User: The target is a bacterial RNA polymerase sigma-70 ECF-like HTH domain-containing protein: MGEELTRLLQDWRGGDVAARDRLFGEVYETLRAMAAARLGARSSNRTLQATSLVHEALIRLIGSEVDWQDRAHFYALASLKMRSVLVDEARAQAASKRGANPVLLTLSHADLQGGQTVGFDVLALHDALDRLAARDPRSARAVEMAYFGGMEQREIACVLDVSIPTVERDLRFARAWLSQQLS

The starting minibinder is: SEELEEAVIAAIAVIGVLARRLERAIKEGDPEEAAEVAENLEIYLKVLKRLLKRVEEEEEREQ

The two are predicted to dock like this:
């Protein structure tokens, strides 16, 4: 199961458009099966709430009717939650196994292009971002949205209510600072 | 739980963002960006799968 998703991602990266459709088809079918099972069970409000959340998330994944600026604000909230989720995952893996590999995020920005495109340890990045936020909260938020939310500069600029060049400068400063902290 | 449901929604949202970036990187012929986005997307898909299993387990206990 996890290996099938990894293979589909590799095929999609290699230009196989059909692999994209298969990958999102599998995600979609899983969510539909979960929603259908919950709708068929006449159970507590909590089960109905879970089904509604899965359906709402499915609409957001597939739908494009919501304005991109409203989506950007939603993604900013999601980036904050995902930072917490990934940190919890990384801590759980470290506690449960000796020699478990750390959870790594690969940075898609130019600061690590070339032979330095290795993943950053999520726990180290989390700690460094806390220190950055103490001195430059806007730059820390920009990095959080970029690295944990995968958001683009236009979307980050919309959320922070600043210009795109301002986001570029904030990210450039934050990347230099993080490079010093994480080396 | 409500925290678990929020995590599922957040994972799906970030997966959606990364998927659009991957599609663009492929169309524009940027294989370095595509590779980097795909590696992160793999992490989030694995996280989503674990979160969905936990949702199923909570539902079974709450029957």
């Amino acid at each position: 199961m996890g290996e099938e998703l990894t293979r589909l991602l590799q095929d999609w990266r290699g230009g196989d458009v059909a692999a994209r459709d298969r990958l999102f088809g599998e995600v979609y079918e899983t969510l539909r099966a979960m929603a259908a099972a919950r709708l068929g069970a006449r159970s507590s409000n909590r089960t109905l709430q879970a089904t509604s959340l899965v359906h709402e998330a499915l609409i957001r994944l597939i739908g494009s009717e919501v304005d991109w600026q409203d989506r950007a604000h939603f993604y900013a909230l999601a980036s904050l939650k995902m930072r917490s989720v990934l940190v919890d995952e990384a801590r759980a893996q470290a506690a449960s196994k000796r020699g478990a590999n750390p959870v790594l995020l690969t940075l898609s920005h130019a600061d690590l292009q070339g032979g330095q495109t290795v993943g950053f340890d999520v726990l180290a990045l989390h700690d460094a971002l806390d220190r950055l936020a103490a001195r430059d909260p806007r730059s820390a938020r920009a990095v959080e949205m970029a690295y944990f939310g995968g958001m683009e500069q236009r979307e980050i600029a919309c959320v922070l209510d600043v210009s795109i060049p301002t986001v570029e400068r904030d990210l450039r400063f934050a990347r230099a600072w993080l490079s010093q902290q994480l080396s | 739980s409500e925290e678990l449901e929020e995590a599922v929604i957040a994972a799906i949202a970030v997966i959606g963002v990364l998927a659009r970036r991957l599609e663009r990187a492929i169309k524009e012929g940027d294989p370095e960006e595509a590779a980097e986005v795909a590696e992160n997307l793999e992490i989030y898909l694995k996280v989503l799968k674990r979160l969905l299993k936990r949702v199923e387990e909570e539902e079974e206990r709450e029957q």

Where does it sit?

Expert: Its two helices lie against a helical target surface that includes Tyr75, Lys81, Met82 and Glu89, and reach the strand around Thr106 and the loop around Gly150. All complexes here are models, so structures and binding outcomes are predictions, not measurements. Each mutant is compared with the parent, the best design so far.

User: What does E33K+E39L do?

Expert: It is expected to be a weaker binder, so the parent stays. On the binder's second helix, Glu39 hydrogen-bonds to target Thr106, which leucine cannot do. Position 33 also loses its faint contact with target Ser108.

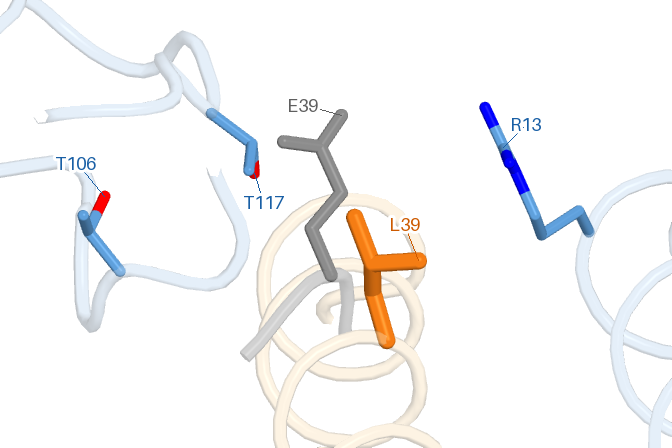
E39L near target Arg13, Thr106 and Thr117, with the old side chain gray, the new one orange and target residues blue. In every panel, a dashed line is a polar contact in that particular model; the text counts only contacts that most of the models share.

User: And A7S+R50K?

Expert: A stronger binder is expected, and it becomes the parent. Binder Lys50 keeps arginine's salt bridge to target Glu89, while Ser7, on the first helix, only grazes target Lys81 and Val85. Binder Glu39 gains packing against Thr106, but these small differences don't clearly explain the gain.

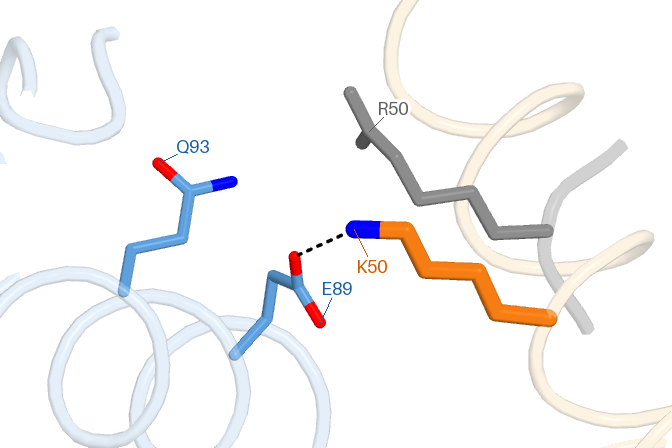
R50K with target Glu89 and Gln93.

User: What about A19G+R21L?

Expert: This is expected to bind far more weakly, has no reliable pose, and is dropped. Leucine cannot reproduce binder Arg21's hydrogen bond to the backbone of target Gly150. Ala19 only brushes target Phe24 and Val27, but glycine could destabilize the helix.

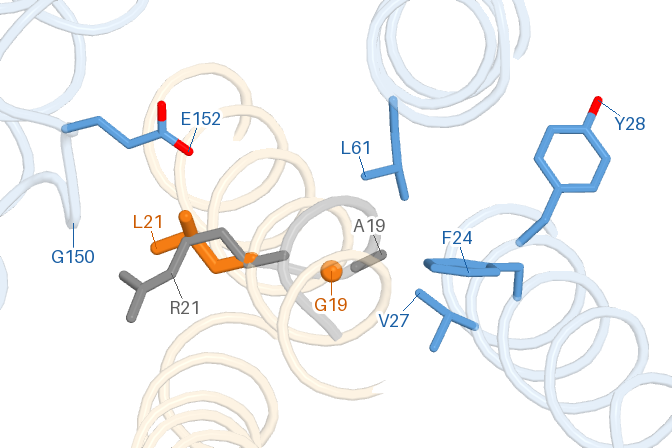
R21L and A19G with target Phe24, Val27, Tyr28, Leu61, Gly150 and Glu152.

User: How does E5Q+R24Y fare?

Expert: Predicted binding is about the same, so the parent stands. Binder position 5 loses its packing on target Leu53, and position 24 its salt bridge to target Glu152. The pose shifts, and new contacts, such as binder Ala13 against target Tyr75, may compensate.

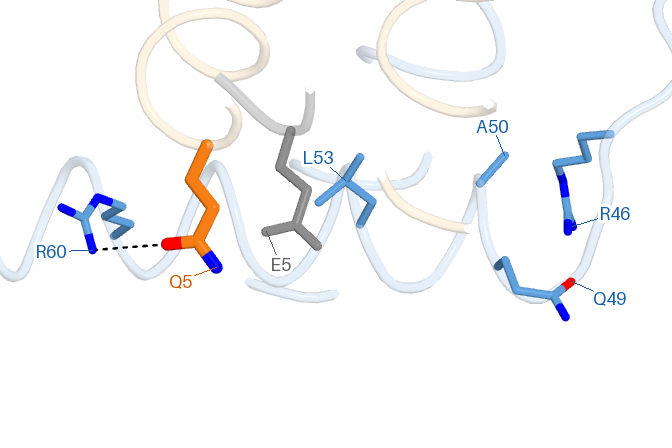
E5Q with target Arg46, Gln49, Ala50, Leu53 and Arg60.

User: And I43L+L51F?

Expert: No real change in binding is expected, and neither mutation is kept. Binder Leu43 nestles against target Leu86 and Val103, and Phe51 against target Val85, where the old residues made little contact. The pose shifts too, and the added hydrophobic packing brings no evident benefit.

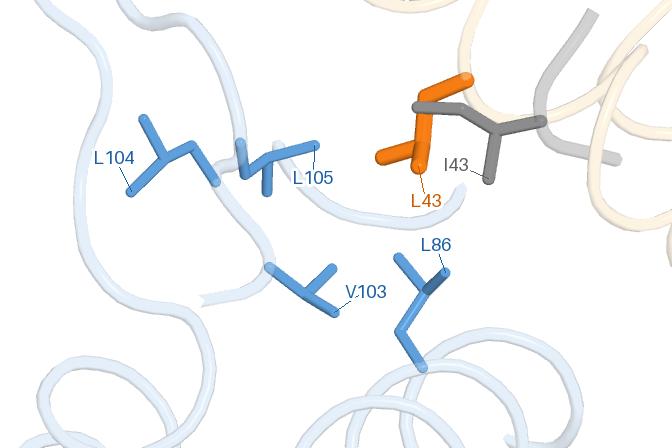
I43L with target Leu86, Val103, Leu104 and Leu105.

User: What happens with E39I+L48I?

Expert: The prediction is a weaker binder, so it is set aside. Binder Ile39 cannot hydrogen-bond to target Thr106, and Ile48 loses leucine's packing on target Met34. Either loss could matter, though both hydrophobic replacements for Glu39 have now accompanied a decline.

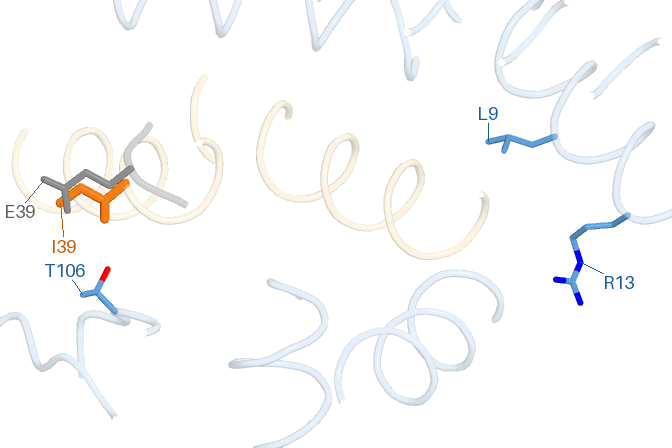
E39I with target Leu9, Arg13 and Thr106.

User: What about R21S+V47Y?

Expert: Far weaker binding is expected, with no dependable pose, and the parent remains. Serine is probably too short to keep binder Arg21's bond to target Gly150. Tyrosine may also crowd target Met82, Val85, Leu86 and Glu89, which binder Val47 lightly touches.

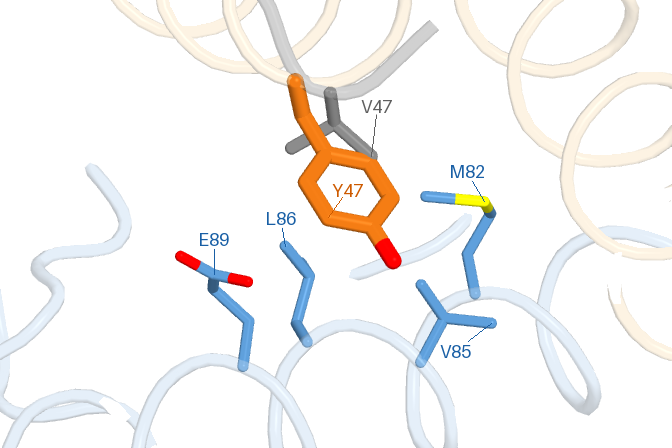
V47Y with target Met82, Val85, Leu86 and Glu89.

User: And E3Q+E62L?

Expert: This mutant is expected to be a much weaker binder and is discarded. Neutral Gln3 gives up the binder's salt bridge to target Lys81, and the pose shifts. Binder Glu62 only skims target Arg46, so the lost charge at position 3 seems the likelier cause.

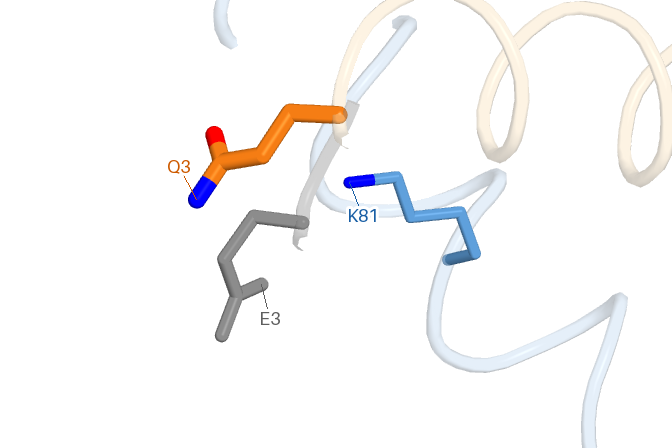
E3Q with target Lys81.

User: What does E6L+S7E do?

Expert: It is predicted to weaken binding and isn't kept. Binder Leu6, like the glutamate before it, hardly reaches target Lys81. Glu7 rests against target Lys81 and Val85 but brings its negative charge near target Asp88. That repulsion, or the accompanying shift in pose, may outweigh the packing.

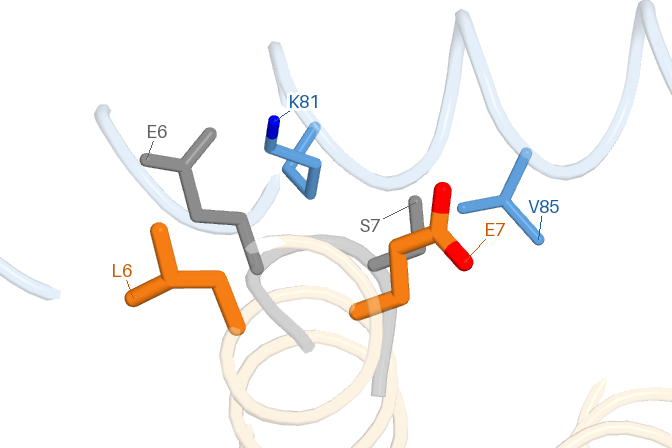
S7E and E6L with target Lys81 and Val85.

User: How about R21S+E56I?

Expert: Expect a far weaker binder, without a trustworthy pose, so the parent is unchanged. Isoleucine cannot keep binder Glu56's salt bridge to target Arg38. Still, every mutant lacking binder Arg21 has fared this way, which suggests its bond to target Gly150 is an anchor.

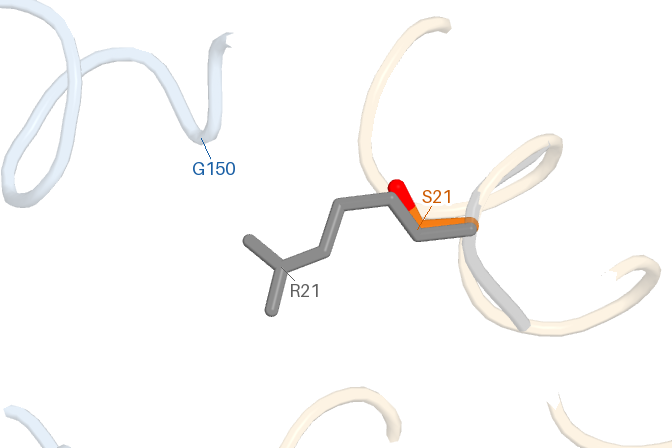
R21S with target Gly150, the mutant laid onto the parent's pose.

User: And G16E+E36A?

Expert: This is expected to be a stronger binder and takes over as parent. Binder Glu16 lies against target Leu61, which glycine scarcely reached, and may steady the first helix. Binder Ala36 gives up a hydrogen bond to target Ser108 but fits against it and Thr106. Either mutation could be responsible.

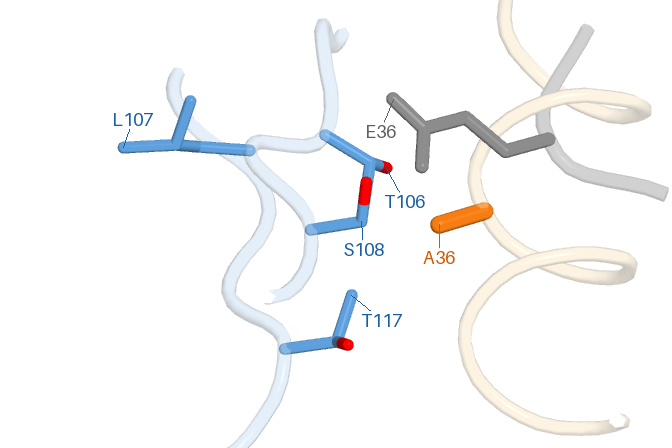
E36A with target Thr106, Leu107, Ser108 and Thr117.

User: What about Y44W+K50E?

Expert: Binding is expected to be far weaker, no convincing pose emerges, and both are dropped. Binder Tyr44 packs against target Met82 and Leu86 and hydrogen-bonds to the Phe148 backbone, a fit that bulkier tryptophan may spoil. Binder Glu50 would face target Glu89 with a like charge, replacing a salt bridge.

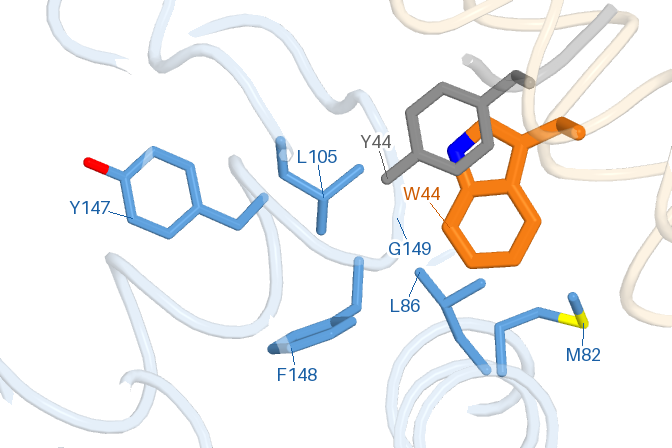
Y44W with target Met82, Leu86, Leu105, Tyr147, Phe148 and Gly149.

User: How does A10S+E62A fare?

Expert: It is predicted to be a stronger binder and is the new parent. Binder Ser10 keeps alanine's packing on target Ala78, Lys81 and Met82. Ala62 loses the salt bridge that Glu62 makes to target Arg46 in the preceding parent. The contacts don't account for the improvement.

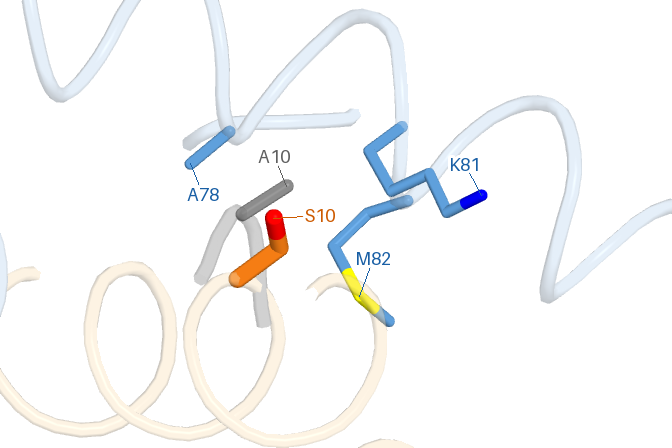
A10S with target Ala78, Lys81 and Met82.

User: And E39D+E59K?

Expert: A much weaker binder is expected, with no credible pose, so the parent holds. Aspartate keeps binder Glu39's charge but may be too short to bond to target Thr106. Binder Glu59 has no stable contact in this parent, though lysine there might repel target Arg38.

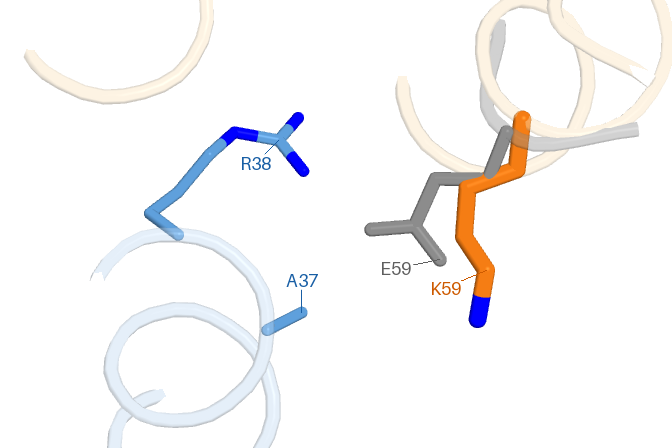
E59K with target Ala37 and Arg38, the mutant laid onto the parent's pose.

User: What does E3D+E23A do?

Expert: It is expected to bind more weakly and is left behind. Binder Asp3 retains the salt bridge to target Lys81, and Ala23 brushes target Phe24, where glutamate had no lasting contact. Elsewhere, binder Arg20 loses its hydrogen bond to target Tyr75, which may contribute.

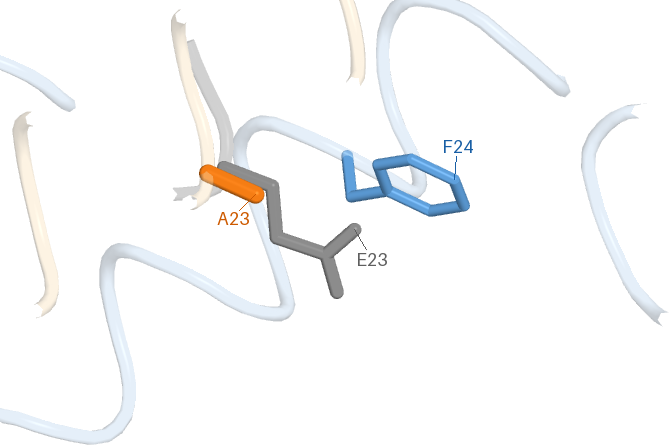
E23A with target Phe24, the parent laid onto the mutant's pose.

User: And V14A+A38Y?

Expert: The prediction is a far weaker binder, and the parent stays. Binder Tyr38 adds packing on target Leu5 and Thr6 and hydrogen bonds to Gly2 and Thr6. But Ala14 loses valine's close fit against target Ala78, Met82 and Gly149, and the Arg20 bond to Tyr75 disappears. The new contacts apparently cannot make up for these losses.

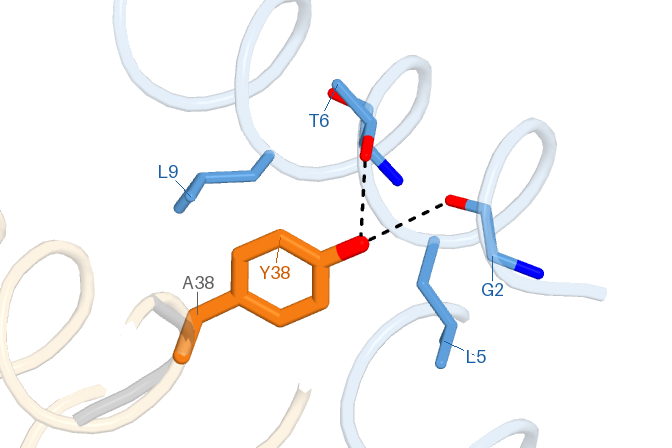
A38Y with target Gly2, Leu5, Thr6 and Leu9, the parent laid onto the mutant's pose.

User: Which design comes out best?

Expert: The one carrying A7S+A10S+G16E+E36A+R50K+E62A, which has a confidently modelled interface and is expected to be a far stronger binder than the start: SEELEESVISAIAVIEVLARRLERAIKEGDPEEAAAVAENLEIYLKVLKKLLKRVEEEEERAQ

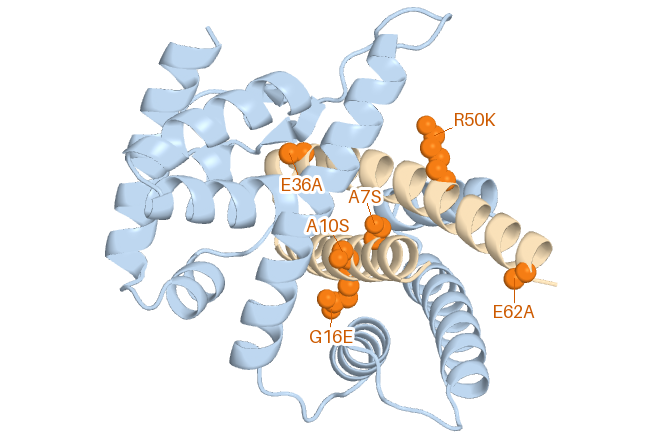
The final complex, with the target pale blue, the binder pale orange and side chains that differ from the start as orange spheres.

User: What does this target want from a binder?

Expert: The predictions favor a snug hydrophobic center ringed by polar anchors, although paired mutations leave each residue's share uncertain. At the center, binder Val14 and Tyr44 pack against target Met82, with a small residue at position 10 alongside and the tyrosine bonding to the target's Phe148 backbone.

Around it, they favor binder Arg21 for target Gly150 and Asp111, Glu39 and Asn40 for target Thr106, Glu3 for target Lys81, and a positive residue at 50 for target Glu89. Binder Glu16 and Arg20 both hydrogen-bond to target Tyr75, and a small alanine fits at 36.

They disfavor replacing binder Arg21, shortening Glu39 or making it hydrophobic, neutralizing Glu3, shrinking Val14, enlarging 44 or 47, and placing acids near target Asp88 or Glu89. Extra contacts alone do not ensure stronger predicted binding.